A phenylalanine ends the chain of the target, Protein TusC, closing a strand that lies beside a helix with both acidic and nonpolar side chains. An 88-residue minibinder was modeled against this site. All structures and outcomes here were computed rather than measured, so every binding effect is a prediction.

Target sequence: MKRIAFVFSTVPHGTAAGREGLDALLATSALTDELAVFFIADGVFQLLPGQKPDAVLARDYIATFKLLDLYDIEQCWVCAASLRERGLDPQTPFVVEATPLEADALRRELANYDVILRF

Starting binder: SKLKEAIKELFKRMGFGDEEIQQKILDIAEQDADDMFKNIKKLASEYGDPKFQSFMRRIFILLVIYIKMQSDDKSEDVEVSDIDLLNQ

A model of the two together, with the target as the first chain:
Amino acid sequence: MKRIAFVFSTVPHGTAAGREGLDALLATSALTDELAVFFIADGVFQLLPGQKPDAVLARDYIATFKLLDLYDIEQCWVCAASLRERGLDPQTPFVVEATPLEADALRRELANYDVILRF
Amino acid sequence: SKLKEAIKELFKRMGFGDEEIQQKILDIAEQDADDMFKNIKKLASEYGDPKFQSFMRRIFILLVIYIKMQSDDKSEDVEVSDIDLLNQ
Repeated sequence: MKRIAFVFSTVPHGTAAGREGLDALLATSALTDELAVFFIADGVFQLLPGQKPDAVLARDYIATFKLLDLYDIEQCWVCAASLRERGLDPQTPFVVEATPLEADALRRELANYDVILRF
Repeated sequence: SKLKEAIKELFKRMGFGDEEIQQKILDIAEQDADDMFKNIKKLASEYGDPKFQSFMRRIFILLVIYIKMQSDDKSEDVEVSDIDLLNQ
């Protein structure tokens, strides 16, 4: 059975890639439950609450993140090195529960996946 | 099918209510992989609207996933920014 990793690596602003990826992730849960989500590099900013450029965009973005819990997507990882490089406190309450991994451990975890999509 | 369910979920989430376009995509999803990707690209090129293009990228992502799930090939990285239906 194929295991699928969704890797979010870009900022949540100025591009639709993160939103497109999250929408595709939720739809993919109808295809399989062998899914994992990875936040690396600038993608760690997508975990931060309070990103509300306007009510419509903020509502869609927040609603998509909340739906990870409802779709029972439990394997959610964040690069600890990426957090430190951006001055983010690992104690910051993220919009979803994400387990921090050091770079080596994160690379090893990614190696367990058959299909890797980057956003 | 599971692929059809995933496609319908995208329509529901995006609030895209054009039933004719939905049926075209569902019909394309039943085709062989080569025809599927060819016809999805053709459908995406028929409309220049940026919102439609963004929606079609989500469809394309699902189709890539579905085909890779059916494949015996080894893992490959896919950069979504390289999945551009309106390639320059």

Binder helices 1 and 4 lay against the target helix, from Glu20 to Leu31, while a short binder strand paired with the target's Ile116 and Arg118. Each variant was made from the template, the best design so far, and compared with it. Mutated residues are always the binder's, and the residues they touch are the target's.

## Variant 1: L3E and D77Y

Leu3 in helix 1 grazed target Leu31, and Asp77 in the strand rested on Ile116. The variant scored below the template and had no reliable pose. Tyrosine may have been a poor substitute for an acid near target Arg118, though either mutation could have been responsible.

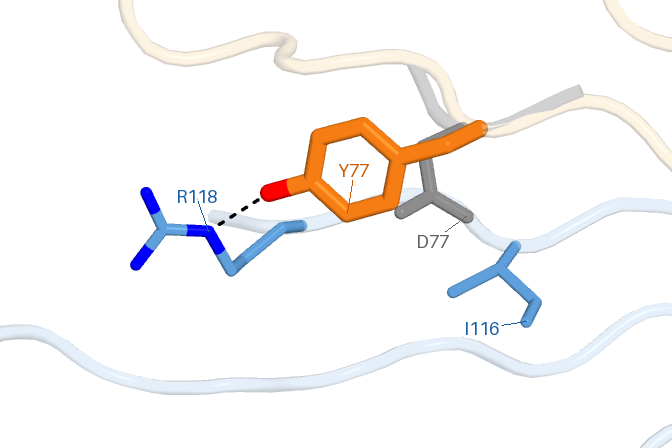
D77Y near target Ile116 and Arg118, with the old side chain gray, the new one orange and target residues blue. Dashes in these pictures mark polar contacts in a single prediction; the text counts only contacts that most of the models share.

## Variant 2: A6F and R13Y

In helix 1, Ala6 touched target Leu31, while Arg13 formed a salt bridge with Asp23 and leaned on Leu26. By the model, this variant was far less likely to bind. No dependable pose emerged. Tyrosine could not replace the charge pair, and phenylalanine may have crowded the target helix.

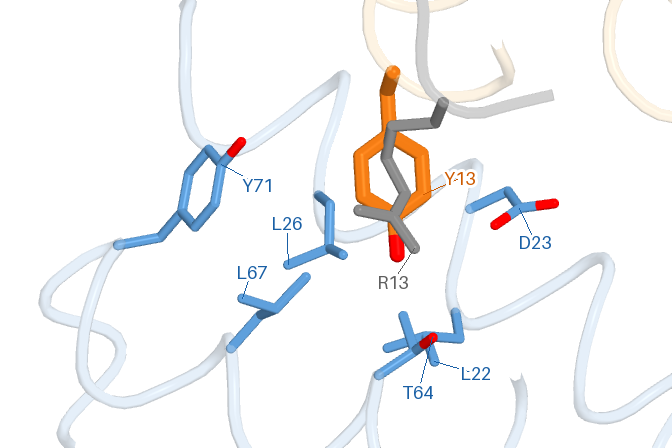
R13Y with target Asp23, Leu26 and Tyr71.

## Variant 3: R57N and S75Y

Arg57 in helix 4 paired with target Glu20, and the loop residue Ser75 hydrogen-bonded to the backbone of Asp114. The mutations were expected to reduce affinity. The placement became uncertain, perhaps because one removed a complementary charge and the other put a ring in a small polar residue's place.

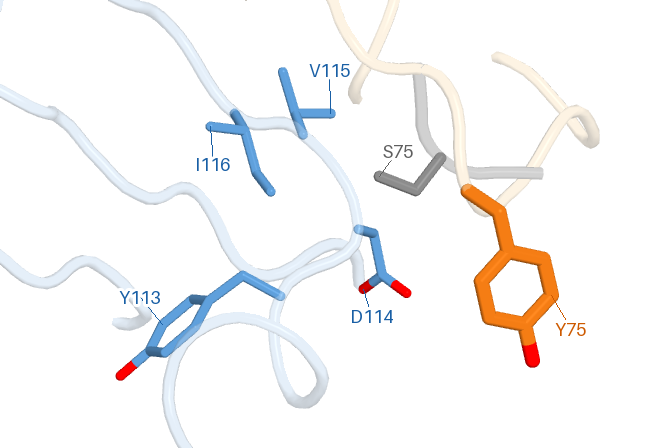
S75Y beside target Tyr113 through Ile116.

## Variant 4: A6D and I61K

Ala6 sat against target Leu31, and Ile61 in helix 4 against Ala24 and Phe119. This pair scored far below the template, without a trustworthy pose. Both mutations brought charge to nonpolar contacts, where the cost of shedding water probably went unrepaid.

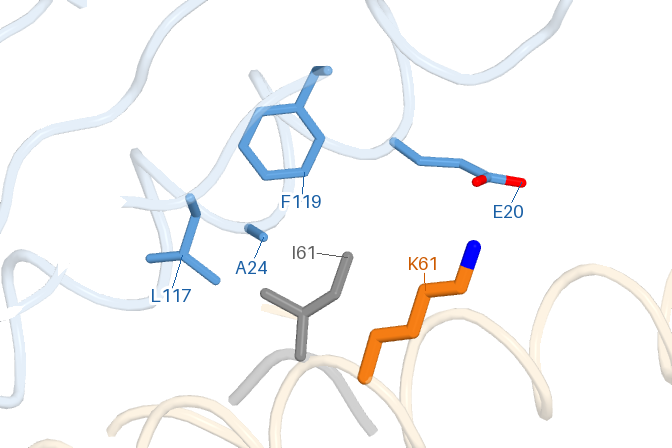
I61K laid onto the earlier pose, near target Ala24 and Phe119.

## Variant 5: R58W and V78M

Arg58 in helix 4 lay against target Glu20 and formed a salt bridge with Asp23, but was also near the like-charged Arg19. Val78 made backbone hydrogen bonds with Ile116 and Arg118 and touched Leu117. A large reduction in affinity was expected. The model could not settle on a pose. Tryptophan may have been too bulky, and methionine favors strands less than β-branched valine does.

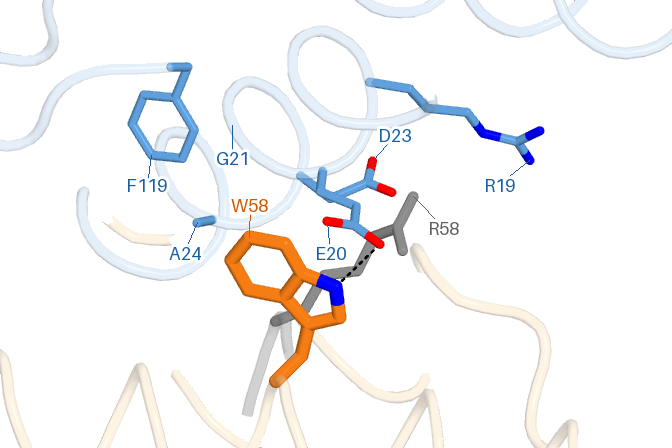
R58W among target Arg19, Glu20 and Asp23.

## Variant 6: A6G and D77E

Ala6 contacted target Leu31, and Asp77 contacted Ile116. The variant was more likely to bind, by the model, and became the template.

Gly6 only brushed Ala27, Ala30 and Leu31. Glu77 kept Ile116 and added a salt bridge with Arg118, plausibly because its extra methylene extended the acid's reach. Binder Val80 gained target Leu117, while binder Ser54 lost a hydrogen bond to Glu20. The new bridge was an attractive explanation, but glycine's share was not separated.

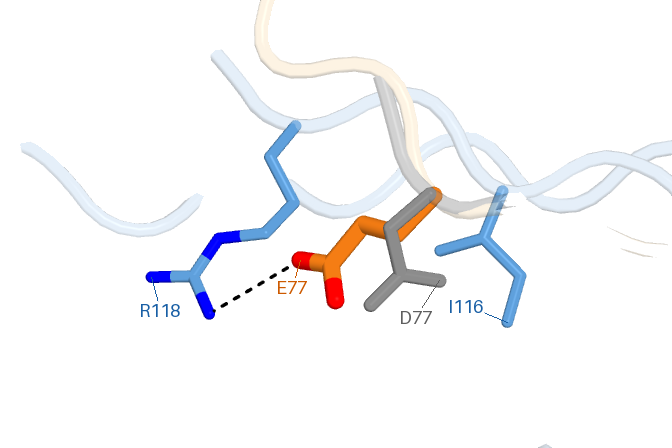
D77E with target Ile116 and Arg118.

## Variant 7: E5A and I65E

Glu5 in helix 1 had only a glancing contact with target Ala30, whereas Ile65 in helix 4 nestled against Phe6 and Leu117. The result scored far below the template, with no reliable pose. Burying a carboxylate among those hydrophobic side chains seemed the likelier cause.

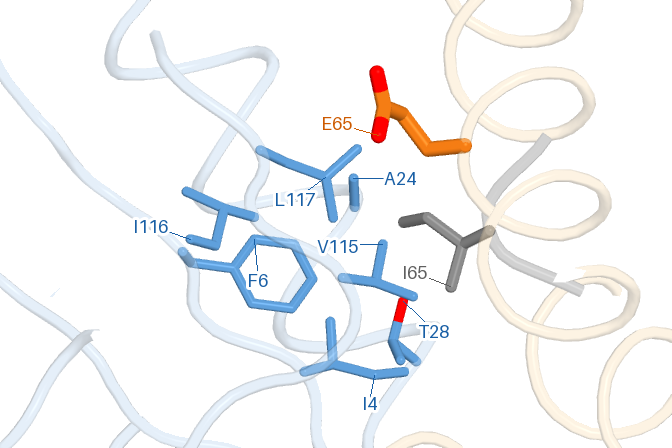
I65E laid onto the earlier pose, near target Ile4, Phe6 and Leu117.

## Variant 8: R57K and I61V

Arg57 held its salt bridge with target Glu20, and Ile61 touched Phe119. These conservative mutations were expected to reduce affinity. Lys57 kept the bridge, but Val61 lost Phe119 and merely skimmed Ala24, suggesting that valine was too short. Binder Arg58 also lost a salt bridge it had made with Glu20 in the template.

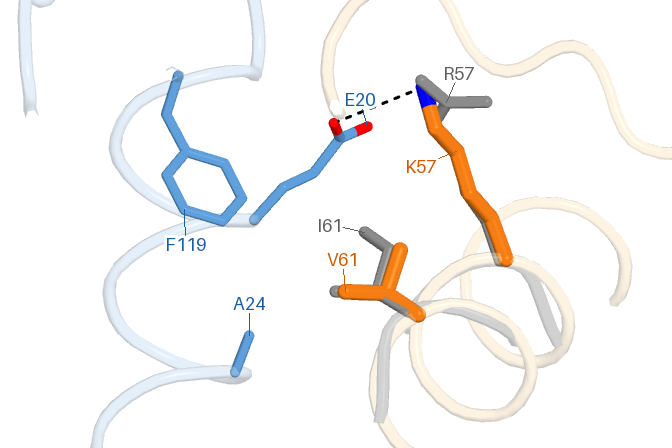
R57K and I61V with target Glu20, Ala24 and Phe119.

## Variant 9: D72Q and V78E

The loop residue Asp72 grazed target Lys2, and Val78 paired through its backbone with Ile116 and Arg118. The model rated this variant less likely to bind. Gln72 grazed Lys2 as before, but Glu78 held no stable contact. Binder Glu77 lost its bridge to Arg118, and binder Val80 lost Leu117. A charge at position 78 probably loosened the strand pairing.

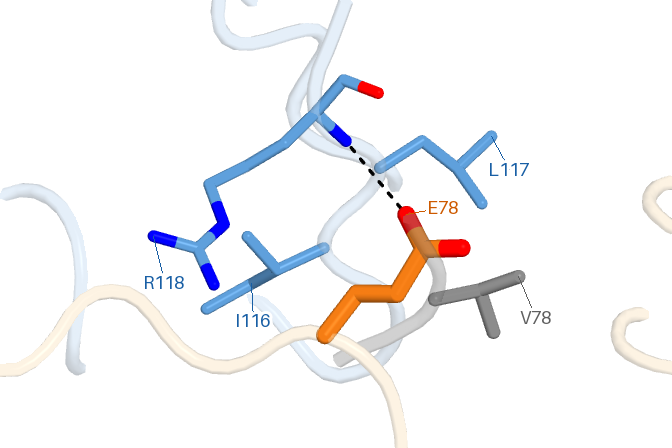
V78E beside target Ile116, Leu117 and Arg118.

## Variant 10: G6Q and E76R

Gly6 lay lightly against target Ala27, Ala30 and Leu31, and Glu76 in the strand made a backbone bond with Asp114. The variant scored below the template.

Gln6 pressed on Ala27 and Ala30, and Arg76 hydrogen-bonded to the backbones of Leu110, Tyr113 and Ile116. However, binder Glu9 lost Ala27 and Tyr71. A larger residue at position 6 may have displaced helix 1, offsetting the new contacts.

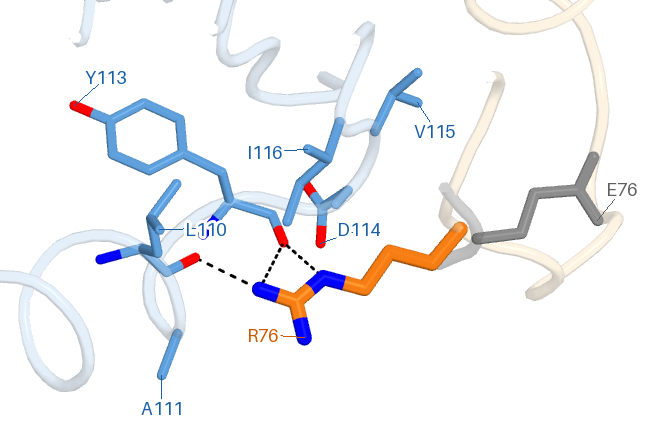
E76R with target Leu110, Tyr113, Asp114 and Ile116.

## Variant 11: R13H and I61R

Arg13 paired with target Asp23 and touched Leu26, while Ile61 met Phe119. The mutations were expected to reduce affinity sharply. His13 kept both partners but offered a hydrogen bond in place of the salt bridge. Arg61 still reached Phe119, and binder Arg58 lost its bridge to Glu20. Weaker charge pairing and a charge at a nonpolar contact may both have contributed.

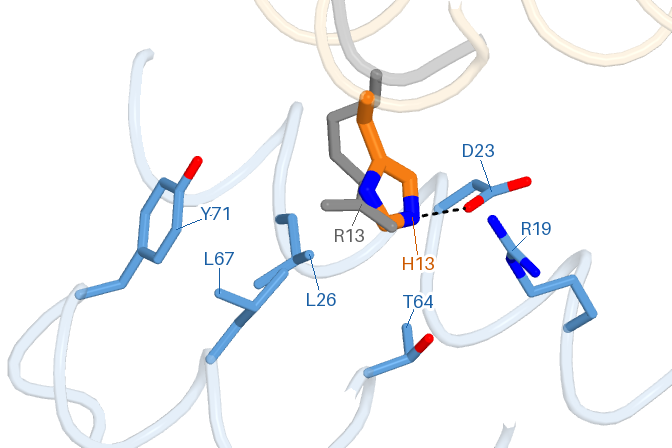
R13H near target Asp23 and Leu26.

## Variant 12: L10I and L62I

Leu10 in helix 1 touched target Asp23 and Ala27, and Leu62 in helix 4 touched Ala27 and Leu31. With both isoleucines, the design was less likely to bind, by the model. Ile62 kept its partners, while Ile10 lost Asp23. The contacts explained little, since others were gained nearby, but β-branching tends to suit helices less well.

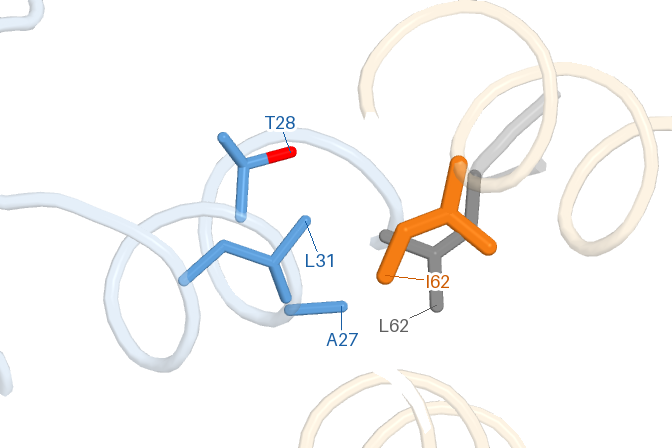
L62I against target Ala27, Thr28 and Leu31.

## Variant 13: R58M and M69H

Arg58 formed salt bridges with target Glu20 and Asp23, and Met69 in helix 4 lay among Ile4, Leu31 and Thr32. This variant scored far below the template and could not be placed with confidence. It put a nonpolar side chain against acids and a polar ring into a mostly hydrophobic patch, and either could have been costly.

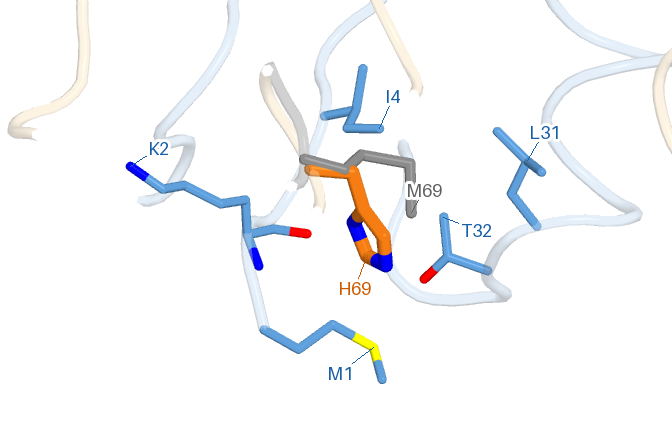
M69H near target Ile4, Leu31 and Thr32.

## Variant 14: E76A and V78I

Both residues bonded through the strand's backbone, Glu76 with target Asp114 and Val78 with Ile116 and Arg118. The pair was expected to enhance affinity, and both mutations entered the template.

Ala76 added a backbone bond with Ile116, and Ile78 preserved the pairing, although binder Arg58 lost its bridge to Glu20. Removing an acid near Asp114 may have eased repulsion, while isoleucine kept position 78 hydrophobic and β-branched.

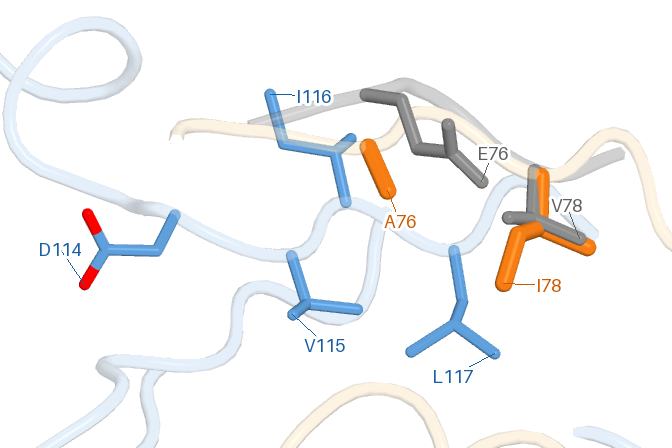
V78I and E76A along target Asp114 through Leu117.

## Variant 15: L10I and K68A

Leu10 touched target Asp23 and Ala27, and Lys68 in helix 4 lay on Val115. The variant scored below the template. Ala68 kept Val115 and made a backbone hydrogen bond to target Lys2, while Ile10 again lost Asp23. A second decline with L10I suggested that leucine fitted better, though it was never changed alone.

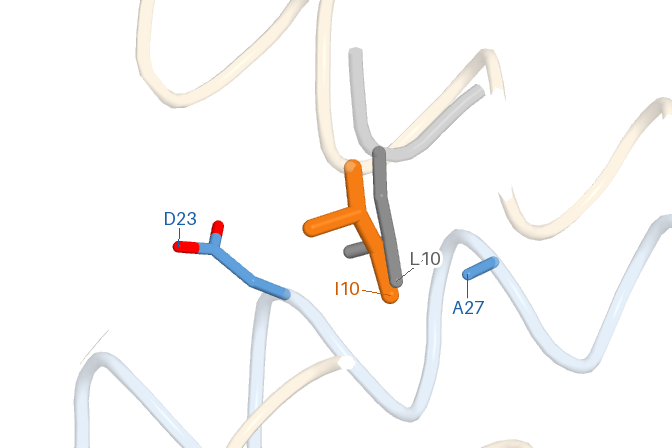
L10I with target Asp23 and Ala27.

## Variant 16: E9I and R58Q

Glu9 in helix 1 touched target Ala27 and hydrogen-bonded to Tyr71. Arg58 paired with Asp23 while still close to Arg19. By the model, the variant was more likely to bind, and it became the template.

Ile9 exchanged Tyr71 for nonpolar contact with Leu26 and kept Ala27. Gln58 gave up the salt bridge but hydrogen-bonded to the backbone of Glu20 and stayed against Asp23. Binder Ile78 gained Leu117, while binder Leu62 lost Leu31. Glutamine may have relieved repulsion from Arg19 while remaining suitably polar, unlike tryptophan or methionine, but isoleucine could equally have driven the gain.

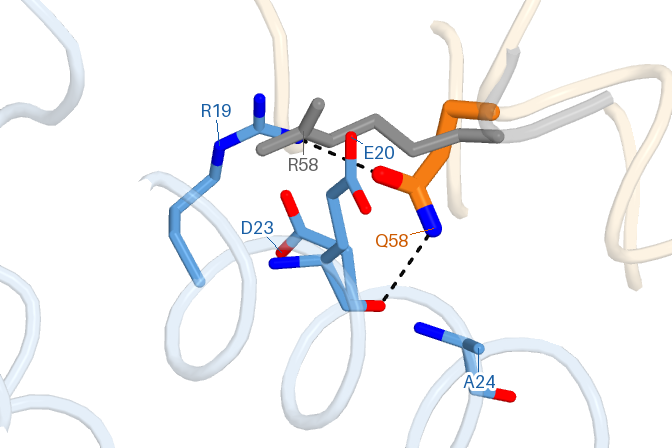
R58Q among target Arg19, Glu20, Asp23 and Ala24.

## Variant 17: A44L and S75D

Ala44 in helix 3 had no lasting target contact, and Ser75 rested on Asp114. A steep fall in affinity was expected from this pair. Leu44 remained off the interface, Asp75 hardly met Asp114, and binder Gln58 lost Asp23. Repulsion between the aspartates was plausible, as was leucine disturbing the binder's own packing.

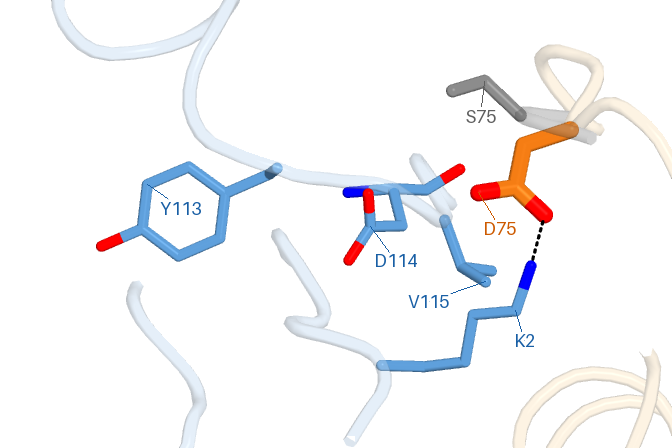
S75D near target Lys2 and Asp114.

## Variant 18: K51A and V80A

Lys51 in helix 4 made no steady contact. Val80 in helix 5 bonded to the backbone of target Arg118 and touched Phe119. The variant was far less likely to bind, by the model. The pose shifted, taking Ala80 to Ala17 and Glu20 and pulling binder Ile9 off Leu26 and Ala27. Alanine may have been too small to anchor the strand's end.

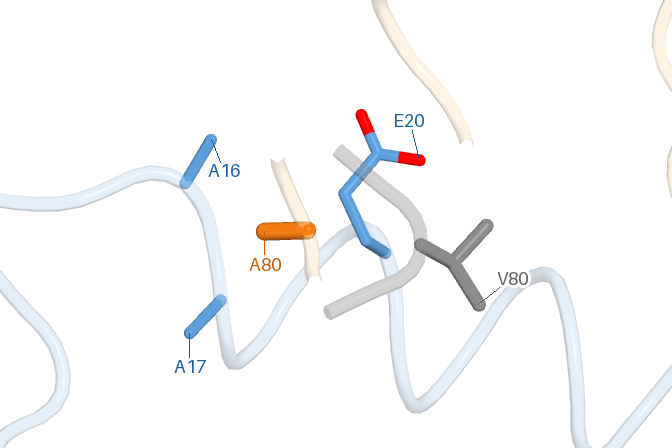
V80A near target Ala17 and Glu20, with the old binder laid onto the new pose.

## Variant 19: D72Y and V80L

Asp72 skimmed target Lys2, while Val80 held Arg118 and Phe119. This variant scored far below the template. The pose moved again. Tyr72 made a backbone bond to target Lys2, and Leu80 kept Phe119 but lost Arg118, while binder Ile9 left Leu26 and Ala27. Similar shifts with smaller and larger residues suggested that valine's shape mattered, though neither mutation was isolated.

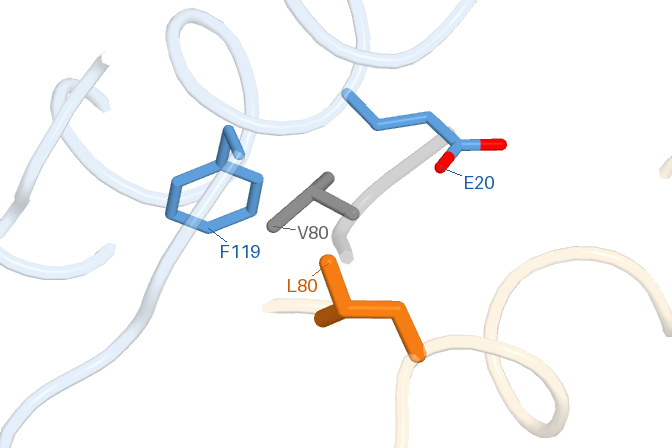
V80L near target Glu20 and Phe119, with the old binder laid onto the new pose.

## The resulting design

Variant 16 was the best overall, carrying A6G, E9I, R58Q, E76A, D77E and V78I. It scored far above the starting binder, with a confidently predicted interface.

Final binder: SKLKEGIKILFKRMGFGDEEIQQKILDIAEQDADDMFKNIKKLASEYGDPKFQSFMRQIFILLVIYIKMQSDDKSAEIEVSDIDLLNQ

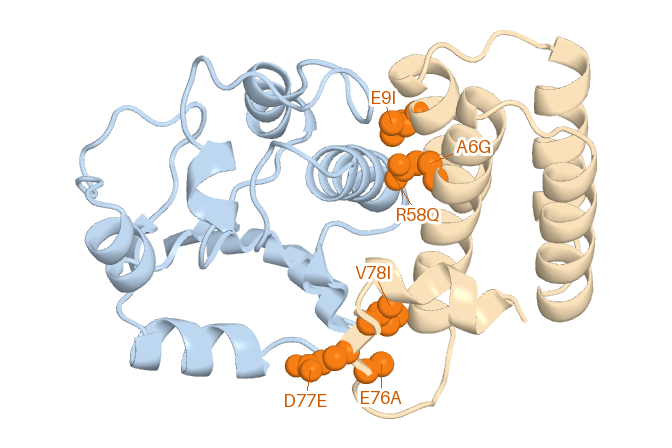
The final complex, with the target pale blue, the binder pale orange and changed side chains as orange spheres.

## What the target wanted

Mutations came in pairs, so single-position preferences remained inferences. The predictions favored a hydrophobic center, with binder Ile9, Leu10 and Leu62 around target Ala27, Ile65 on Phe6 and Leu117, and Met69 among Ile4, Leu31 and Thr32. Isoleucine was also preferred at binder position 61, though its contact with Phe119 did not persist in the final model.

At the polar rim, they favored binder Arg13 against target Asp23, Arg57 against Glu20, and a neutral, polar Gln58 near Arg19. Along the target's last strand, they favored backbone pairing through a small Ala76 and β-branched Ile78 and Val80, with Glu77 reaching Arg118.

The changes to avoid, by these predictions, were charge at binder positions 61, 65 or 78, bulk or charge at 6 and 75, loss of the positive charge at 13 or 57, and resizing Val80.